The target was a translational machinery protein from Derxia.

Target sequence: MTTFHAVVWLDHAQAHVLHFDADAADATHLKLRGKHARHPQQSDVNAFFADVGNALEDASEVLVTGSSGAAADFAAWARGHRPVLEKKIVGVETLAQPTDNQLVAHARKAFVKLDRFNGTPTPS

Starting nanobody, numbered sequentially along the chain: QVQLQESGGGLVQAGGSLRLSCAASGNIFSNLLMGWYRQAPGKEREFVAGIDEPLIMYADSVKGRFTISRDNAKNTVYLQMNSLKPEDTAVYYCAAIDMRRNKYYWGQGTQVTVSS

The two are predicted to dock like this:
């Protein structure tokens, strides 16, 4: 399925990836894997971010959201490891974890705002 | 009517930092979108960063180097610019966007010059 928009909410242990178009949304839930999840190593975090990146590959534009610092960490990781994906990240946002339905509704509104920032401004 | 005044521009060496401020006055609505734009000589004005909490957006060219923030109690928006490059040289403009009225408000601009 080719999608135009995706949104992810993540912390450093889990991610909710939603692909959506005008009518429908499709959810993927991911978790950080490892023997001792309480104290994950950097390689575990990198593998988790890679899983999130893979889930986002089909989107044309991506909004990244997450707990404090997590969205920015993922975006920075993508800049270093997935430059094609990083260019698709159109916004980064800190949010308390929403439901999947709340996340999609939030993302639809955010893409409208992004269009306004990226349009050619007219003088007032 | 919204009035915007930028400050904090100046001359800085490459690799340096500057912090821009945009003070808003007049009748301010807390739900206005706030942003920074810039215009280099001979180029069109381009988007730099935008904020409508909790949403924060950056142009690709500044991701990882610039940070936008907003203090609603002071009606002020900030742009922290780190790791500055000569390519960042421009007049920086603060903007407020009223989406309900499809109207932009602009400041006068502040010059940022980054020397090699």

All structures and binding outcomes described here were predicted by computation, not measured.

## Candidate 1

Gly50Pro, in the binder's CDR2, was predicted to be very harmful. Gly50 had grazed the target's helical Phe117, and the variant could not be placed reliably. Proline's ring may have crowded this spot or strained the backbone.

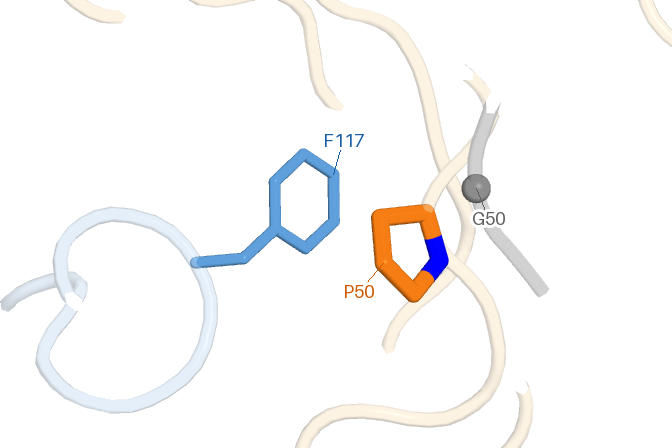
Gly50Pro beside target Phe117, with the old side chain in gray, the new in orange and the target's residues in blue. Throughout, dashed lines are the polar contacts of just the one model drawn; the description keeps to bonds found in a majority of the models.

## Candidate 2

The prediction for Asp52Tyr, also in CDR2, was harmful. Asp52 had formed a salt bridge with target Lys113, which neutral tyrosine could not reproduce. The lost charge was a plausible cause, though no dependable pose emerged to check.

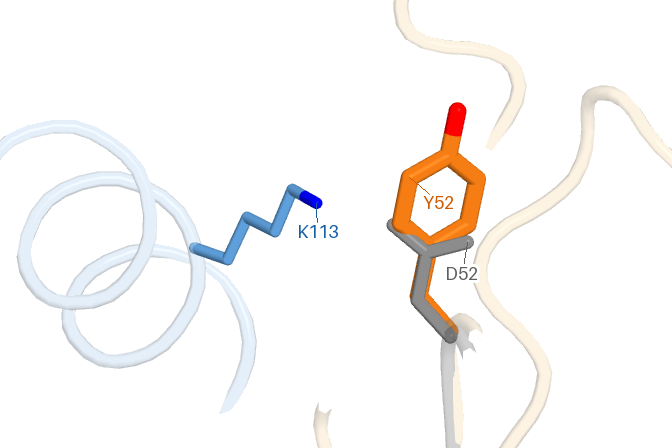
Asp52Tyr beside target Lys113.

## Candidate 3

Pro54Ile and Ile56Leu in CDR2, with Tyr104Lys in CDR3, were predicted to be harmful. In the baseline, Pro54 rested on target Glu93 and Leu95, and Ile56 paired its backbone with target Val92. Tyr104 hydrogen-bonded to the backbone of target Arg116 and lay against Pro121. The variant's placement was uncertain, and no edit could be singled out.

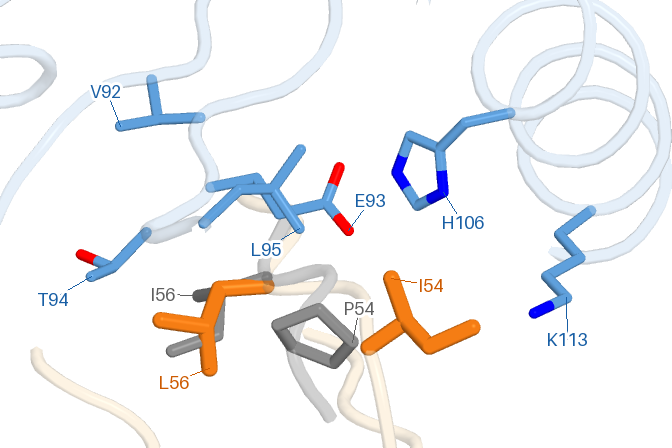
Pro54Ile and Ile56Leu near target Val92, Glu93 and Leu95.

## Candidate 4

Together, Gly50Ser and Asp52Pro in CDR2 and Met99Ser in CDR3 were predicted to be severely harmful. They removed the charge facing target Lys113 and the long side chain lying on target Arg116, while adding bulk near target Phe117. Any of these could explain why no convincing complex formed.

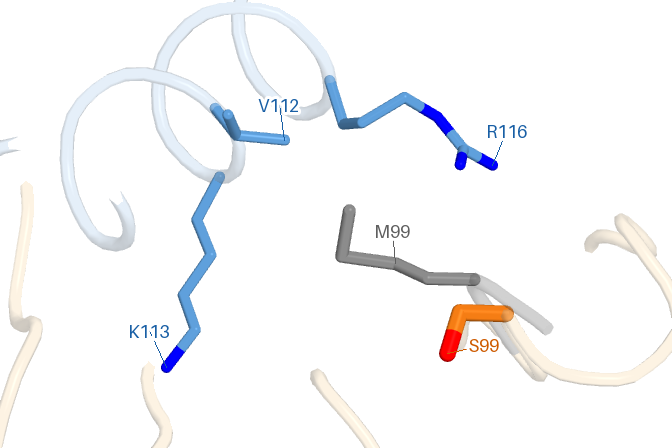
Met99Ser near target Val112, Lys113 and Arg116.

## Candidate 5

Leu33Val in CDR1, Leu55Gly in CDR2 and Ile97Val in CDR3 made a very harmful combination in the prediction. Leu33 had covered target Lys113 and Phe117, Leu55 had met Glu93, Ala110 and Lys113, and Ile97 had leaned on Phe117. Shrinking all three probably removed too much hydrophobic surface, and the pose became unreliable. The starting design remained the baseline.

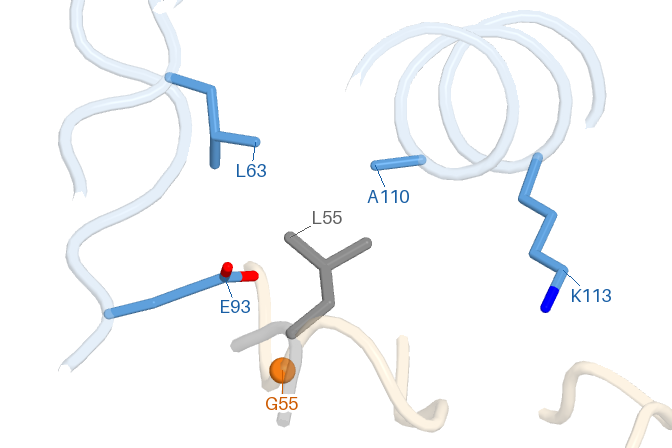
Leu55Gly among target Leu63, Glu93, Ala110 and Lys113.

## Candidate 6

Pro54Thr in CDR2 and Lys103Arg in CDR3 were predicted to be helpful, and both entered the baseline. Thr54 kept proline's contact with Glu93 on the target's strand and added a hydrogen bond to it, while leaving Leu95. Elsewhere, binder Tyr37 gained contacts with target Phe117 and Thr120, and binder Tyr104 settled against Arg116. Position 103 had no lasting contact before or after, so replacing proline seemed the likelier cause, although neither edit was tested alone.

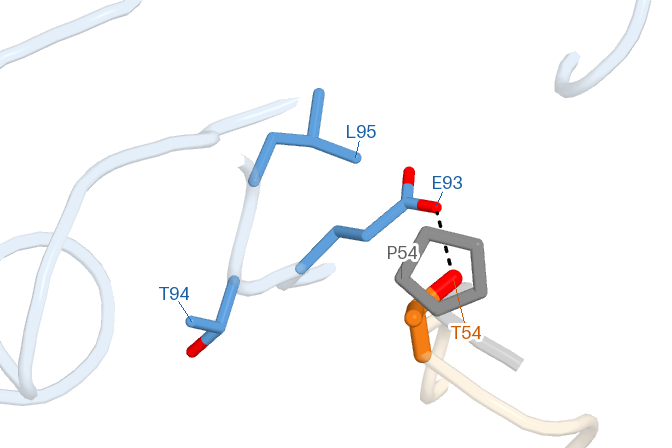
Pro54Thr beside target Glu93, Thr94 and Leu95.

## Candidate 7

Ile56Leu with Tyr104His was predicted to be harmless but no improvement, so the baseline stood. Leu56 preserved the backbone bond to target Val92. The smaller His104 still hydrogen-bonded to target Arg116 but gave up tyrosine's packing against Arg116, Thr120 and Pro121, while binder framework Arg45 reached target Thr122.

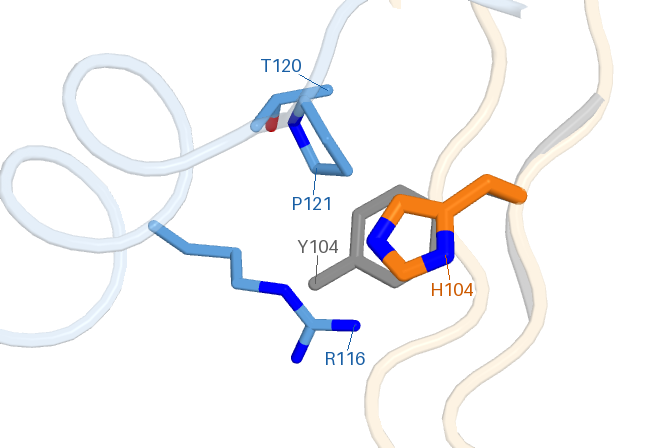
Tyr104His near target Arg116, Thr120 and Pro121.

## Candidate 8

Met57Thr, in CDR2, was predicted to be very helpful and was carried forward. Like methionine, threonine lay against Leu114 and Phe117 on the target's helix, but it also hydrogen-bonded to the backbone of target Val90. With both a methyl and a hydroxyl, it may have seated better than flexible methionine on this partly polar surface. The backbone of binder Lys63 also gained a bond to target Arg79, while binder Tyr37 lost its packing against Phe117 and its contacts with Thr120.

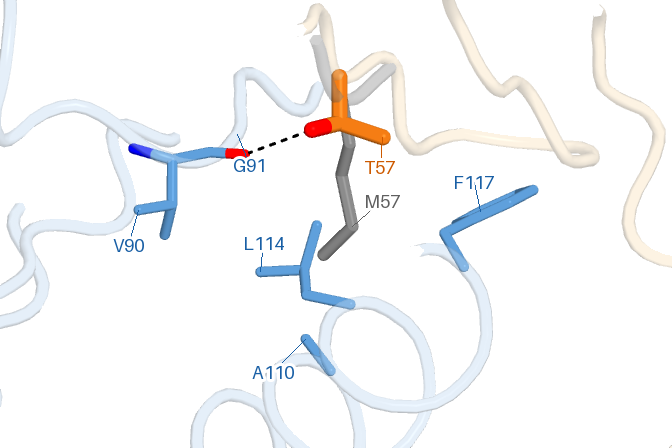
Met57Thr among target Val90, Leu114 and Phe117.

## Candidate 9

The predicted effect of Gly35Leu in CDR1, Leu55Tyr in CDR2 and Asn102Gln in CDR3 was very harmful. Gly35 had skimmed target Phe117, Leu55 had nestled among Gly91, Glu93, Lys113 and Leu114, and Asn102 had hydrogen-bonded to Arg116. Every replacement was larger, suggesting crowding, but there was no trustworthy pose to confirm it.

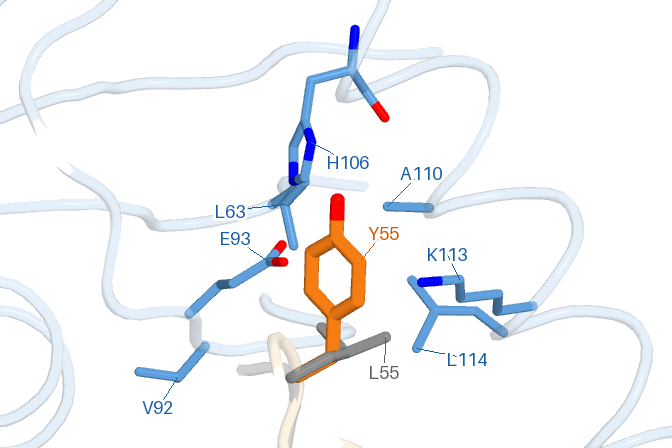
Leu55Tyr among target Glu93, Ala110, Lys113 and Leu114.

## Candidate 10

On its own, Ile56Leu was predicted to be neutral and was not kept. The bond to target Val92 survived, as suits an interaction made by backbone atoms. Binder Asp52 gained packing against target Lys113, and the bond from binder Lys63 to target Arg79 disappeared.

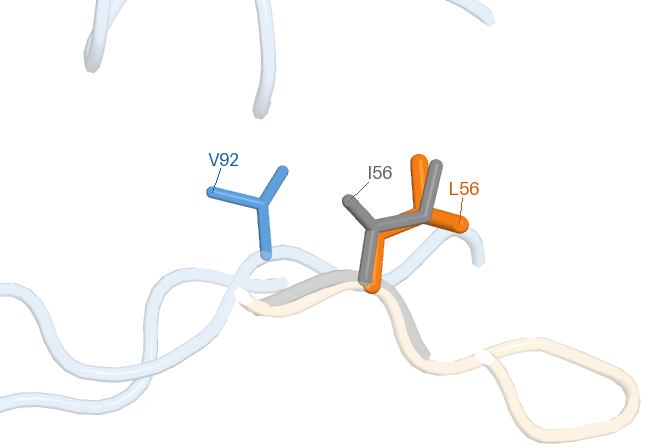
Ile56Leu beside target Val92.

## Candidate 11

Thr54Asp, Thr57Phe and Tyr104His were jointly predicted to be harmless, leaving the baseline unchanged. Asp54 lost the hydrogen bond to target Glu93, and His104 lay on target Thr120 and Pro121 instead of Arg116. Phe57 gave up the bond to target Val90 but spread across Gly91, Ala110, Lys113, Leu114 and Phe117, taking over much of binder Leu55's surface. Broader packing may thus have substituted for threonine's hydrogen bond.

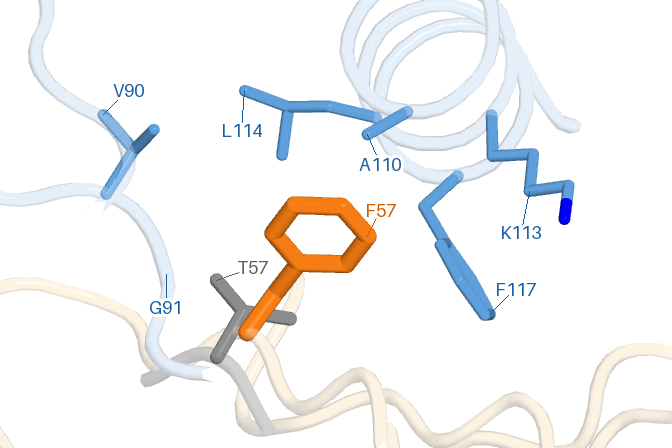
Thr57Phe among target Val90, Gly91, Ala110, Lys113, Leu114 and Phe117.

## Candidate 12

Arg100Gln, in CDR3, was neutral in the prediction and was not adopted. Neither side chain engaged the target consistently, which probably explained why losing the charge mattered little.

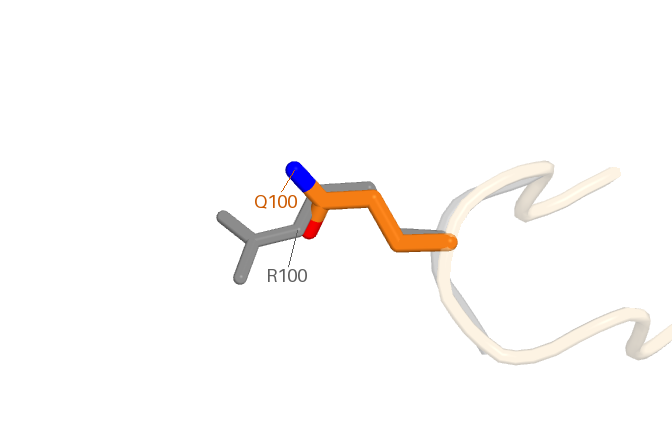
Arg100Gln, with no target residue near enough to draw.

## Candidate 13

Thr54Ser with Leu55Ile, both in CDR2, was predicted to be harmful. Ser54 retained threonine's contacts with target Glu93. Ile55 gained target Ala110 but lost Gly91 and Lys113, and binder Lys63 again lost its bond to Arg79. Isoleucine branches closer to the backbone and may have fitted less well between the target's strand and helix, though that edit was not isolated.

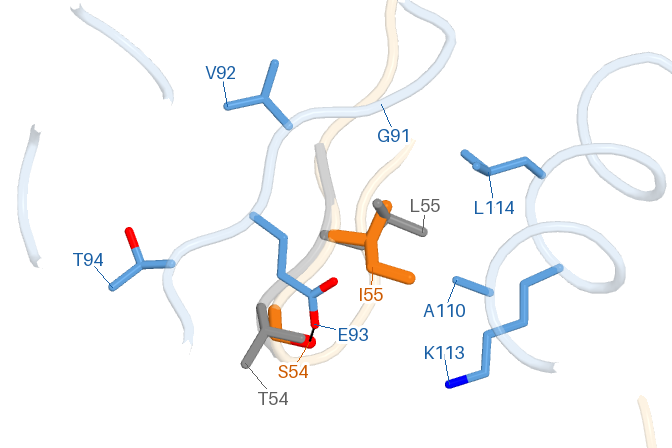
Leu55Ile and Thr54Ser near target Gly91, Glu93, Ala110, Lys113 and Leu114.

## Candidate 14

Ile97Val alone, in CDR3, was predicted to be harmful. Isoleucine had pressed against target Arg116 and Phe117, whereas valine only brushed Arg116. One carbon shorter, it apparently could not reach the aromatic ring.

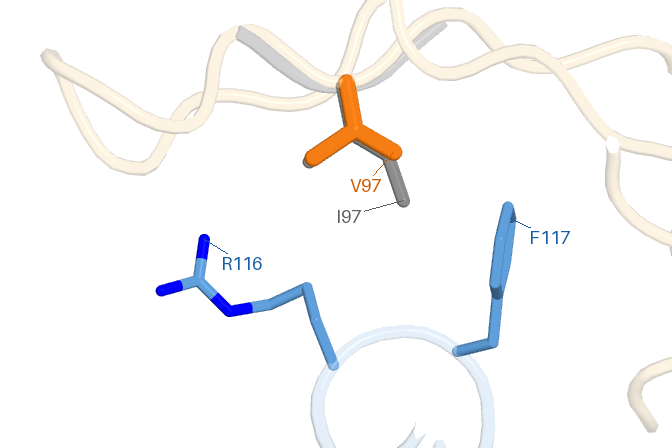
Ile97Val beside target Arg116 and Phe117.

## Candidate 15

Leu33Gly in CDR1, Glu53Gly in CDR2 and Tyr104His in CDR3 were predicted to be helpful, and all joined the baseline. Gly33 lost leucine's packing against target Lys113 and only grazed Phe117. His104 kept just a faint contact with target Arg116, and position 53 had no persistent contact either way.

Elsewhere, binder Phe47 gained target Asn118 and binder Asp52 gained Phe117. Binder Thr54 moved its hydrogen bond from Glu93 to the backbone of Thr94, and binder Leu55 left Gly91. The edited residues' own contacts did not explain the gain; perhaps the glycines let the loops settle differently.

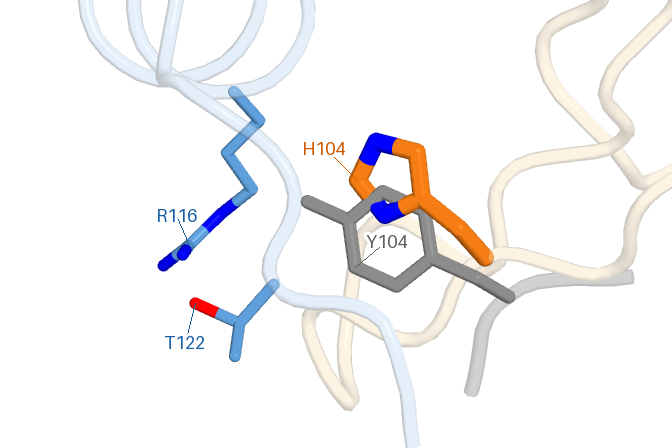
Tyr104His near target Arg116 and Thr122.

## Candidate 16

Combining Gly35Leu, Gly50Ile and Asn102Asp, one in each CDR, was predicted to be severely harmful. Both glycines had lightly touched target Phe117, and Asn102 had rested on Arg116. No reliable pose remained. Aspartate could in principle complement arginine, so crowding around Phe117 seemed the likelier explanation, though an unproven one.

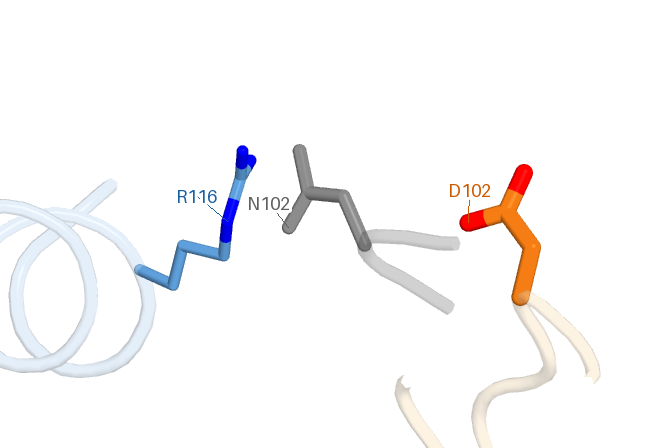
Asn102Asp beside target Arg116.

## Candidate 17

Thr54Asp, in CDR2, was predicted to be harmless but brought no gain and was not kept. Aspartate stayed against target Thr94 without threonine's hydrogen bond to its backbone, suggesting that this bond contributed little.

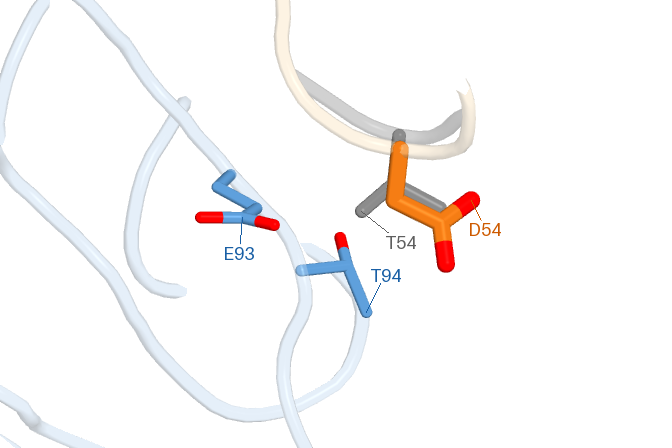
Thr54Asp beside target Glu93 and Thr94.

## Final design and guidance

Candidate 15 was the best design, predicted to be far better than the start and modelled with a confident interface. It carried Leu33Gly, Glu53Gly, Pro54Thr, Met57Thr, Lys103Arg and Tyr104His.

Final sequence: QVQLQESGGGLVQAGGSLRLSCAASGNIFSNLGMGWYRQAPGKEREFVAGIDGTLITYADSVKGRFTISRDNAKNTVYLQMNSLKPEDTAVYYCAAIDMRRNRHYWGQGTQVTVSS

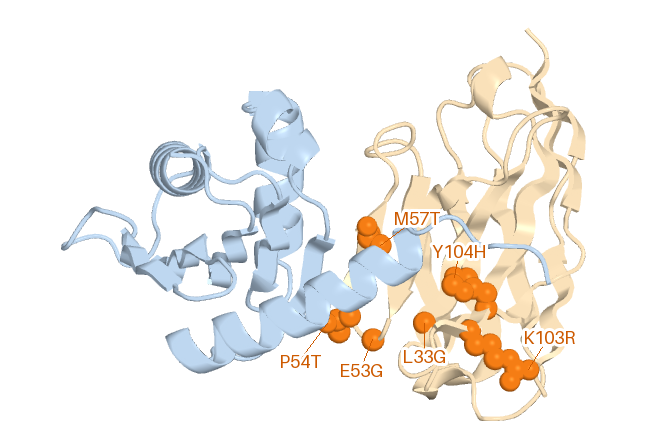
The final complex, with the target in pale blue, the binder in pale orange and side chains that differ from the start as orange spheres.

The predictions favored a binder that surrounded target Phe117 while pairing CDR2 with the strand at Val92. Binder Phe47, Thr57, Ile97 and Met99 supplied packing around Phe117, and position 97 needed isoleucine's reach. Threonine at 57 gave the clearest single gain, although phenylalanine was tolerated alongside other edits. Leucine appeared preferable at 55, as did aspartate at 52, opposite target Lys113. In the binder's framework, Tyr37 and Lys63 hydrogen-bonded to the target's backbone but were never varied.

Binder position 56 accepted isoleucine or leucine, 54 accepted threonine or aspartate, and 100 did not need its charge. The predictions argued against proline at 50, tyrosine at 52 and a shorter side chain at 97. Every candidate that enlarged Gly35 or Gly50 fared far worse, mostly with other edits present, so the predictions favored keeping both as glycine beside target Phe117.